Mutations in a minibinder against a bacterial helix-hairpin-helix protein

The target is a bacterial helix-hairpin-helix DNA-binding motif class 1 domain-containing protein, possibly a single domain of it.

Target sequence: MTNHEIARTFDKLAFFLALHDENDVKIHVYARAAKNIYDYPLGIEDMLLAGEDLTKIEGVGKILAQQIEDLVIIGSIQILKDMLKNYPESLHELSQIKGIGPKTILKIFVNHNIKSLAELKLFLQSGESLMISAPALSKIQEFLKK

Starting binder, 66 residues: MTKKERKFRRFLEKLARHYGLEGEDLERSVDIAMDYYRRFGPREALRQMTARGEKQEAWLARHFHR

Modelled complex:
């Protein structure tokens, strides 16, 4: 498992915690750790298997180090598995749209059963209206034009 | 047992528990994988335990799905 794969998993965790209306401090902890893991100059899986302490990674405390261990050894993090019981994993794709947040993404999912970027594109091509603000709709249309 | 070996044994115990092993079954499975670790390194030991665990889960899914 690469550092980028570990970082993407933590970024995904931050996203689903935000959808689940979690505490902002908790969300920022995972987002900061994801950035530091992504930029970390040494292979984190190699460090773990060599017996090194993962808390030496800036922004990675005891709990997050344990979650990295679980991800590398077992292939999953329990809290993320629990979140994915309520949300399709592909919903995280919508976070690529600059200028819309998790609250808007949740409305799109709940009100229209849109679960991915592909489904969002098809929905808008059909001419149907999203139940979101005009500024948010503008950001989505701008992103989909590329 | 070295500090590095003790830490790796804990990883194997975690993986064995993930596949539902406990007590003597866990200890036996971990002992086998520790032999792989000493002979072939940490990745081979994890790969071997994962392959055995996945075979067991596939068997249970075919016979106990409901």
């Amino acid at each position: 498992m690469t550092n980028h794969e570990i970082a993407r998993t933590f970024d995904k965790l931050a996203f689903f915690l935000a959808l689940h209306d979690e505490n902002d401090v908790k969300i920022h902890v995972y987002a900061r750790a994801a950035k530091n893991i992504y930029d970390y100059p040494l292979g984190i899986e190699d460090m773990l298997l060599a017996g090194e302490d993962l808390t030496k990674i800036e922004g990675v405390g005891k709990i997050l180090a344990q979650q990295i261990e679980d991800l590398v050894i077992i292939g999953s993090i329990q809290i993320l598995k629990d979140m994915l019981k309520n949300y399709p994993e592909s919903l995280h794709e919508l976070s690529q749209i600059k200028g819309i947040g998790p609250k808007t993404i949740l409305k799109i999912f709940v009100n229209h059963n849109i679960k991915s970027l592909a489904e969002l594109k098809l929905f808008l091509q059909s001419g149907e209206s999203l139940m979101i603000s005009a500024p948010a709709l503008s950001k989505i249309q701008e992103f989909l034009k590329k | 047992m070295t500090k590095k070996e003790r830490k790796f044994r804990r990883f194997l115990e975690k993986l064995a528990r993930h596949y539902g092993l406990e007590g003597e079954d866990l200890e036996r499975s971990v002992d086998i994988a520790m032999d792989y670790y000493r002979r072939f390194g940490p990745r081979e030991a994890l790969r071997q335990m994962t392959a055995r665990g996945e075979k067991q889960e596939a068997w249970l899914a075919r016979h106990f799905h409901r």

Every structure and effect described here is a prediction, and none rests on a binding measurement.

The first variant carries K7→R in binder helix 1, and predicted binding is greatly reduced. K7 lies against target G51, in a loop, and donates a hydrogen bond to its backbone. With arginine, the binder cannot be placed reliably on the target. The charge is the same, so the longer, broader side chain may be a poor fit for this backbone contact.

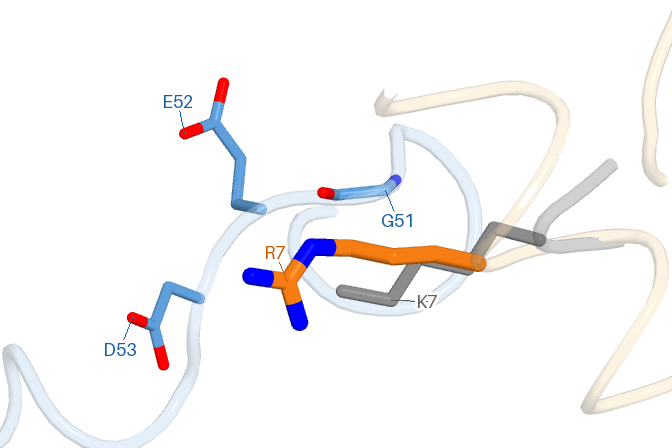
Binder K7→R near target G51, E52 and D53, with the old side chain gray, the new one orange and target residues blue. Only one of the repeated predictions is pictured each time, with dashes for its possible hydrogen bonds; the text counts only contacts that most of the models share.

L46→F, in binder helix 3, is computed to be strongly unfavorable. The leucine makes a hydrophobic contact with target I73, whereas the phenylalanine variant has no dependable binding mode. Both residues are nonpolar, which suggests that shape matters here and that a rigid ring does not suit the space.

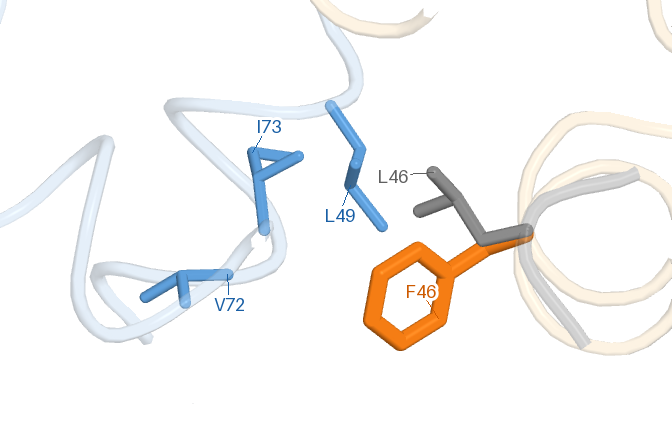
Binder L46→F, overlaid on the earlier design's pose, with target L49, V72 and I73.

With R43→F, also in helix 3, predicted affinity is much lower. R43 forms salt bridges with target E45 and D46 and rests against target L49. The variant's placement is uncertain. Phenylalanine could in principle cover a leucine, but it offers neither charge nor hydrogen bonds to the acidic residues, a likely reason for the loss.

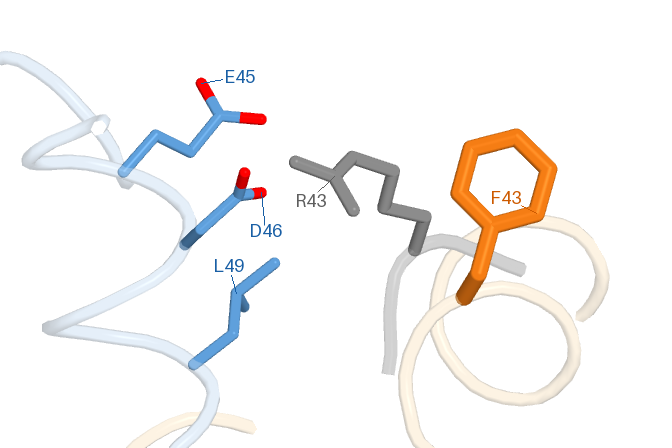
Binder R43→F with target E45, D46 and L49.

L15→R, in binder helix 1, improves predicted binding. The leucine touches target I74. The arginine instead lies against target I73 and hydrogen-bonds to the backbone of V72 and I73. These residues sit near the end of a target helix, where free carbonyl groups can accept hydrogen bonds, which probably explains why a charged side chain suits such a hydrophobic stretch. Nearby, binder K14 gains contact with target I73, and binder L46 shifts from I73 to target L49. This variant becomes the running best.

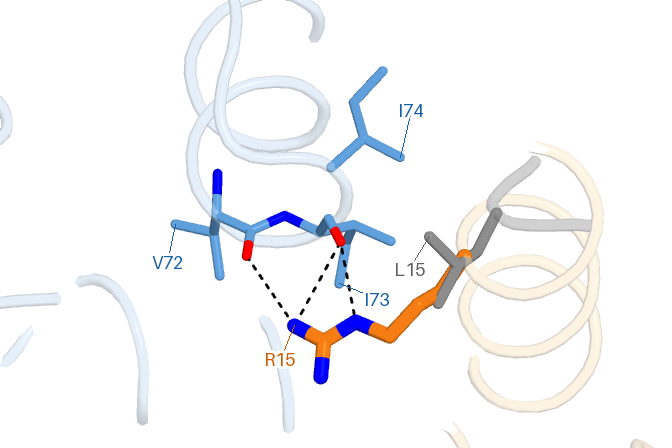
Binder L15→R with target V72, I73 and I74.

Q48→V, in binder helix 3, leaves predicted affinity far below that of the running best. The glutamine has no consistent contact with the target, yet the valine variant loses any well-defined docking position. The contacts do not explain this. Valine's branched side chain is poorly suited to helices, so an effect on the binder's own fold is possible.

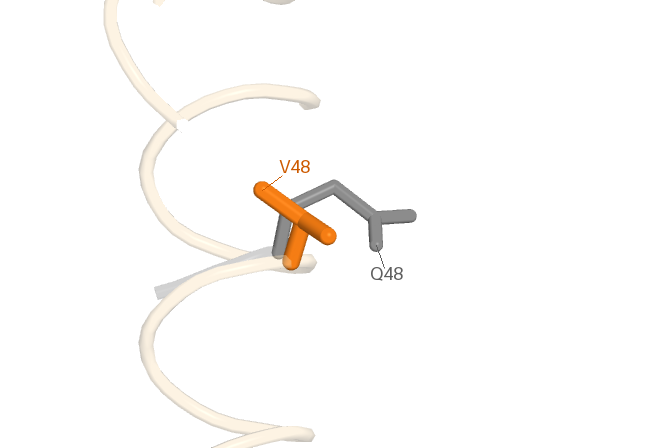
Binder Q48→V, overlaid on the earlier design's pose, with no target residue close enough to draw.

For S29→A, in binder helix 2, predicted binding is sharply reduced. The serine makes no lasting contact with the target, but the arrangement of the complex becomes uncertain without it. Its hydroxyl might have a role within the binder, though the interface gives no evidence for a cause.

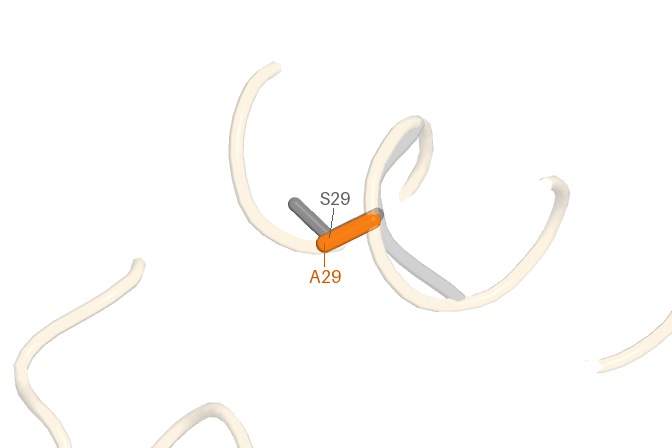
Binder S29→A, overlaid on the earlier design's pose, with no target residue close enough to draw.

F64→H, in a loop near the binder's C-terminus, is computed to be favorable. Neither residue engages the target consistently, so the contacts leave the gain unexplained. A smaller, more polar ring may simply be better suited to the end of the chain. The mutation is kept, and the running best now carries L15→R and F64→H.

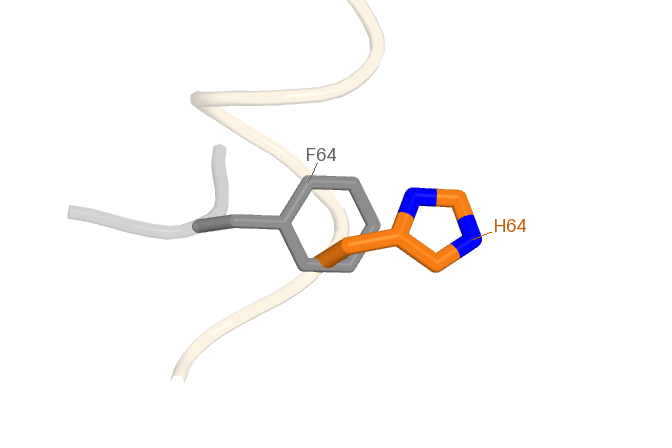
Binder F64→H, with no target residue close enough to draw.

With K14→R, in binder helix 1, predicted affinity is lower. K14 forms salt bridges with target E69 and D70 while also lying against target I73 and I74. Arginine keeps the salt bridges but gives up the isoleucine contacts. The hydrogen bond from binder K7 to target G51 also disappears, as does a salt bridge that binder R10 makes with target E69 in the running best. Charge alone therefore seems insufficient, and the slimmer lysine may be better able to reach the acids while staying close to the hydrophobic surface.

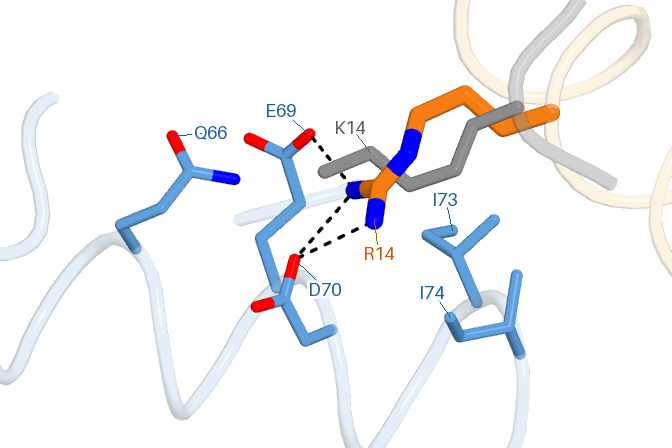
Binder K14→R with target Q66, E69, D70, I73 and I74.

R43→Y is computed to be highly unfavorable. In place of the arginine's salt bridges to target E45 and D46 and its contact with L49, there is no trustworthy model of the complex. Tyrosine can donate a hydrogen bond, but like phenylalanine it is neutral, which again points to a need for positive charge.

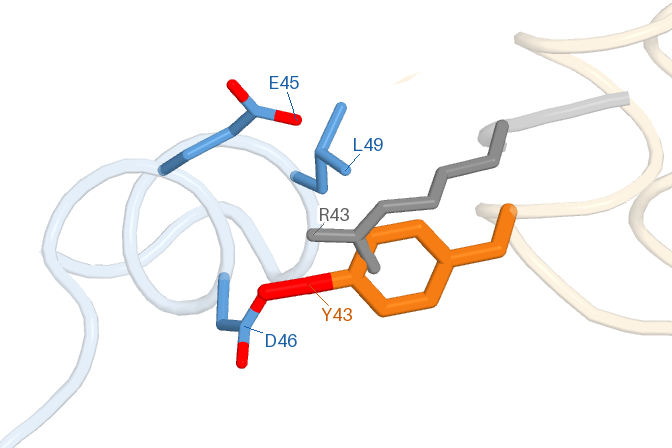
Binder R43→Y with target E45, D46 and L49.

K14→L causes a large reduction in predicted binding. Leucine might suit target I73 and I74, but it cannot replace the lysine's salt bridges to E69 and D70, and the variant finds no clear position on the target. Hydrophobic character alone does not appear to be enough at this site.

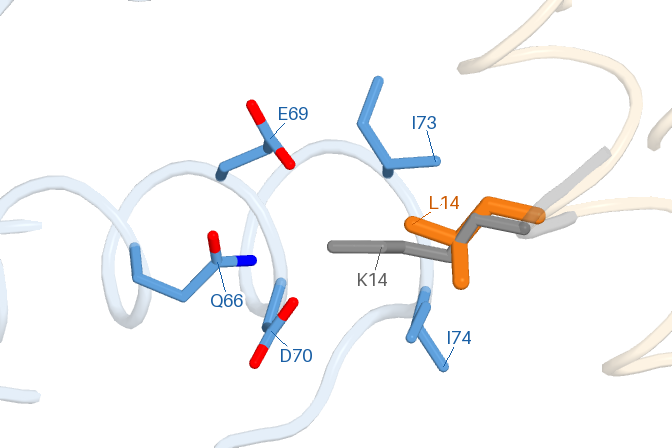
Binder K14→L with target Q66, E69, D70, I73 and I74.

Predicted affinity is also much lower with K14→N, and the binding mode is again unresolved. Asparagine is polar but short and uncharged. It probably supplies neither the attraction to target E69 and D70 nor the nonpolar stem that lysine lays against the isoleucines.

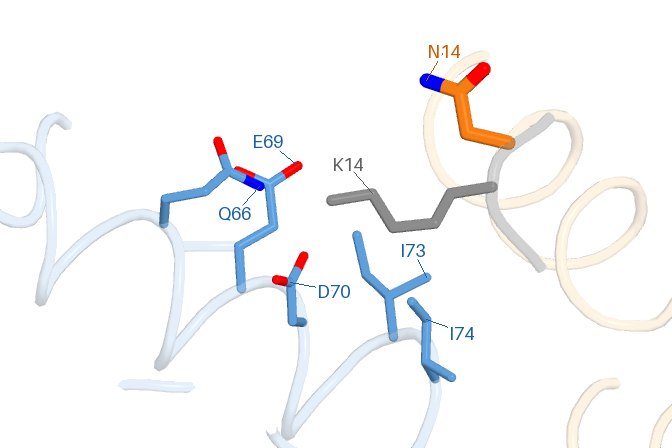
Binder K14→N with target Q66, E69, D70, I73 and I74.

R43→K leaves predicted binding essentially unchanged. Lysine retains the salt bridge to target D46 but loses the arginine's contacts with E45 and L49, and binder R10 no longer pairs with target E69. That these losses cost so little suggests that a positive charge near D46 is the main requirement at position 43. With no clear gain, the running best keeps arginine.

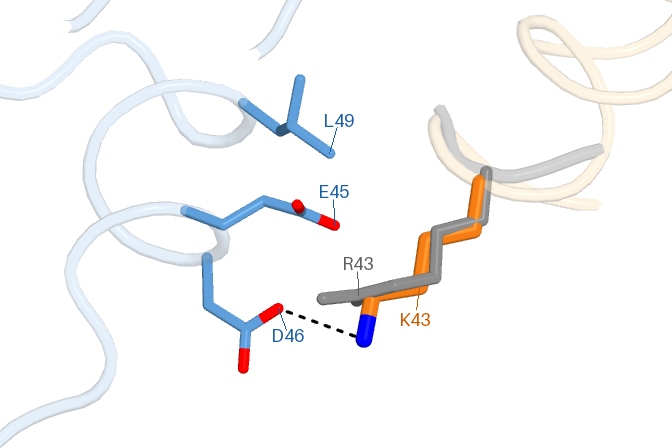
Binder R43→K with target E45, D46 and L49.

L46→V is computed to be very unfavorable. In the running best, binder L46 rests against target L49, whereas the valine variant cannot be docked with any certainty. Valine is shorter and less comfortable in a helix. Together with the phenylalanine result, this suggests that the position depends on leucine's particular size and shape.

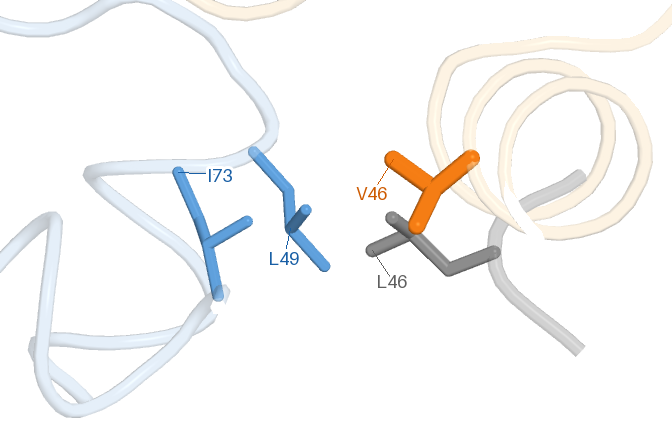
Binder L46→V with target L49 and I73.

With F11→Y, in binder helix 1, predicted binding is strongly reduced. F11 sits among target L48, L49, E69 and I73. Tyrosine keeps these contacts except for L49, and binder R15 loses its hydrogen bond to the backbone of target V72. These modest changes do not readily account for so large an effect. One possibility is that the added hydroxyl is too bulky or too polar for a mostly hydrophobic site.

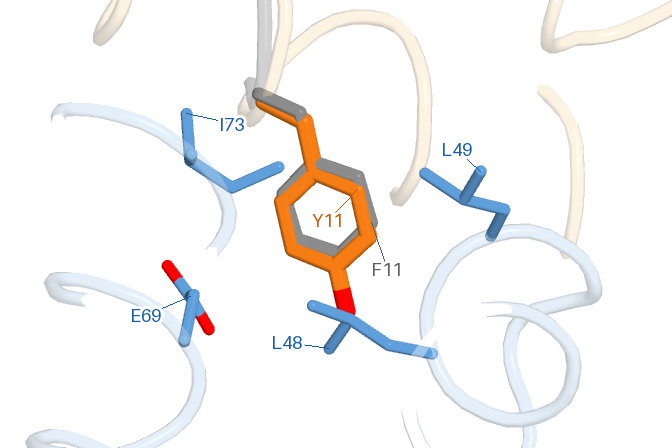
Binder F11→Y with target L48, L49, E69 and I73.

H18→V, further along helix 1, gives a far lower predicted affinity. Both residues touch target I74, so the visible changes lie elsewhere: binder K7 loses its hydrogen bond and its contact with target G51, and binder R10 loses its salt bridge to target E69. The short, branched valine may alter the shape or seating of the helix, loosening contacts several turns away.

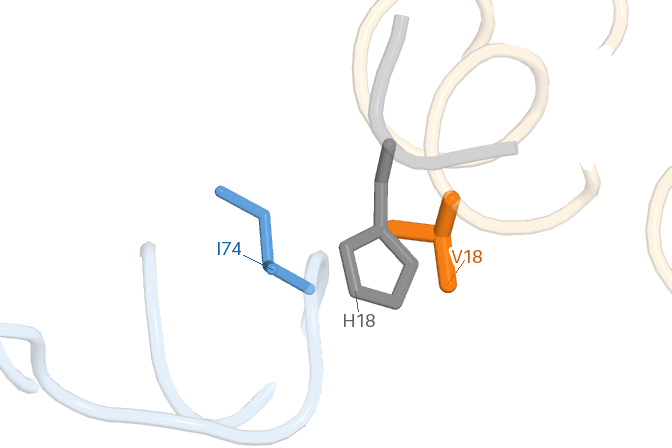
Binder H18→V with target I74.

K14→Y is computed to be heavily unfavorable, and no reliable complex emerges. A neutral aromatic ring cannot form the lysine's salt bridges with target E69 and D70. Across the substitutions at this position, removing the charge costs more than changing the shape of the group that carries it.

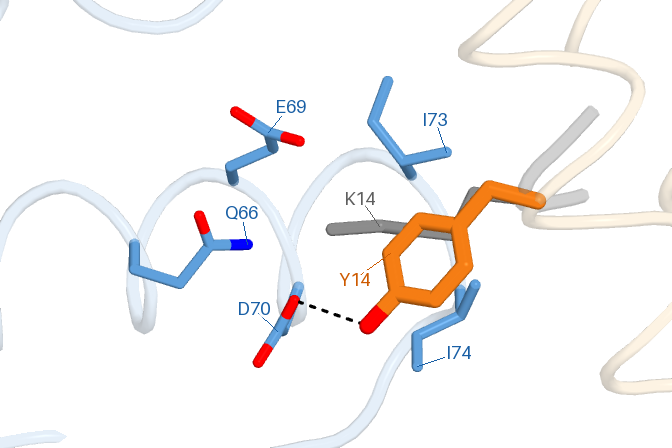
Binder K14→Y with target Q66, E69, D70, I73 and I74.

For R15→Y, predicted binding is greatly reduced. The arginine lies against target I73 and hydrogen-bonds to the backbone of V72 and I73, while the tyrosine variant's position is left in doubt. Since the uncharged leucine is tolerated here in the starting design, lost charge is unlikely to be the whole cause. The stiff ring may fit poorly at the end of the target helix.

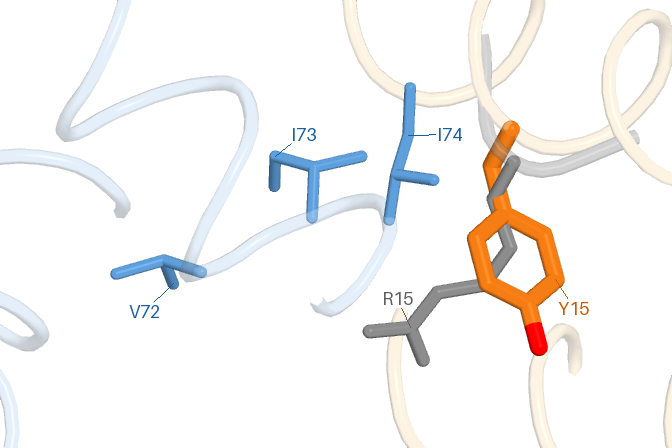
Binder R15→Y with target V72, I73 and I74.

With F11→L, predicted affinity is higher. Leucine keeps the phenylalanine's contacts with target L48, E69 and I73 and drops the one with L49. Tyrosine makes the same set of contacts with the opposite result, so the difference probably lies in the side chain itself. A compact, fully nonpolar residue may settle more easily into this site. F11→L joins the running best.

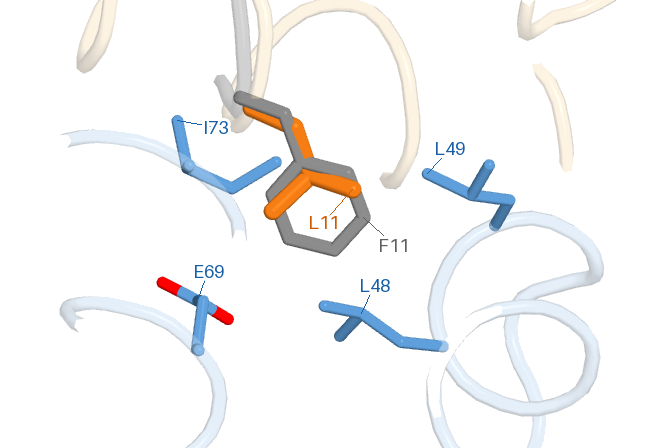
Binder F11→L with target L48, L49, E69 and I73.

R43→Y, now in the design containing L11, reduces predicted binding, though less severely than before. This time the complex is defined: tyrosine hydrogen-bonds to target E45 and D46 and lies against E45 and L49. Binder L46 loses the contact with target I73 that it has in the current running best. Neutral hydrogen bonds appear to be an incomplete substitute for salt bridges, and R43 stays.

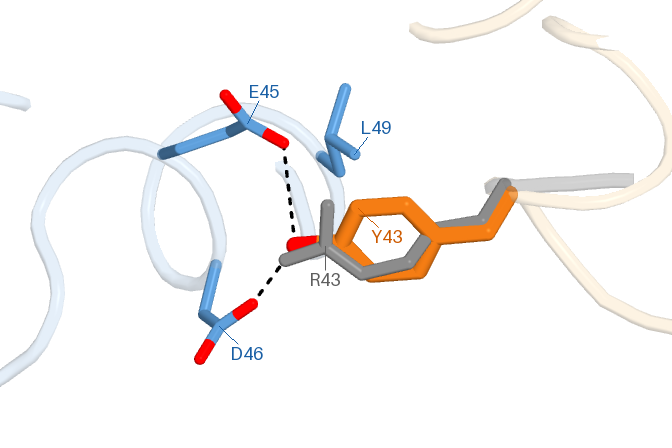
Binder R43→Y in the L11 design, with target E45, D46 and L49.

The best design overall combines L15→R, F64→H and F11→L. Its predicted binding is greatly improved over the start, and its interface is modelled with confidence.

Final sequence: MTKKERKFRRLLEKRARHYGLEGEDLERSVDIAMDYYRRFGPREALRQMTARGEKQEAWLARHHHR

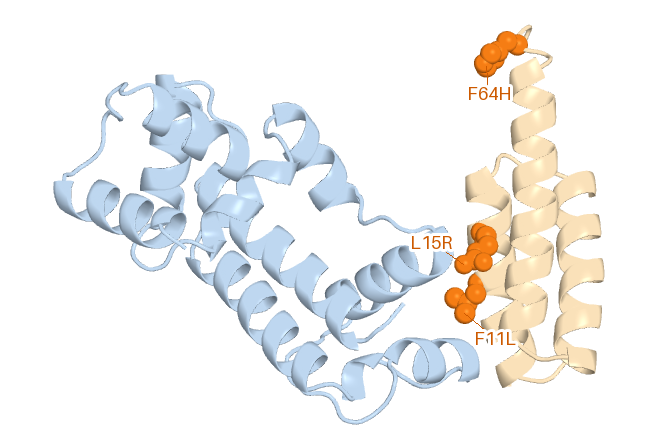
The final complex, with the target pale blue, the binder pale orange and the side chains that differ from the start as orange spheres.

The predictions favor a binder that covers the target's hydrophobic L48, L49, I73 and I74 with moderately sized nonpolar side chains and meets the flanking acids with positive charge. In this binder, leucine is preferred at 11, against target L48 and I73, and at 46, against target L49 and I73. Lysine at 14 serves both needs, pairing with target E69 and D70 while touching the isoleucines. Position 43 favors arginine or lysine facing target D46.

Around this core, the predictions favor binder K7 for the backbone of target G51, R15 for the backbone of target I73, and H18 beside target I74. Binder R10 pairs with target E69, and binder K4 and P42 touch target A50 and L49 respectively, but these positions are untested.

The changes computed to be unfavorable are aromatic rings at binder positions 11, 14, 15, 43 and 46, neutral residues at 14 and 43, arginine for lysine at 7 and 14, and valine at 18, 46 and 48. Positions away from the target also need care: the predictions favor keeping binder S29 and Q48 and using histidine at 64, for reasons the contacts do not reveal.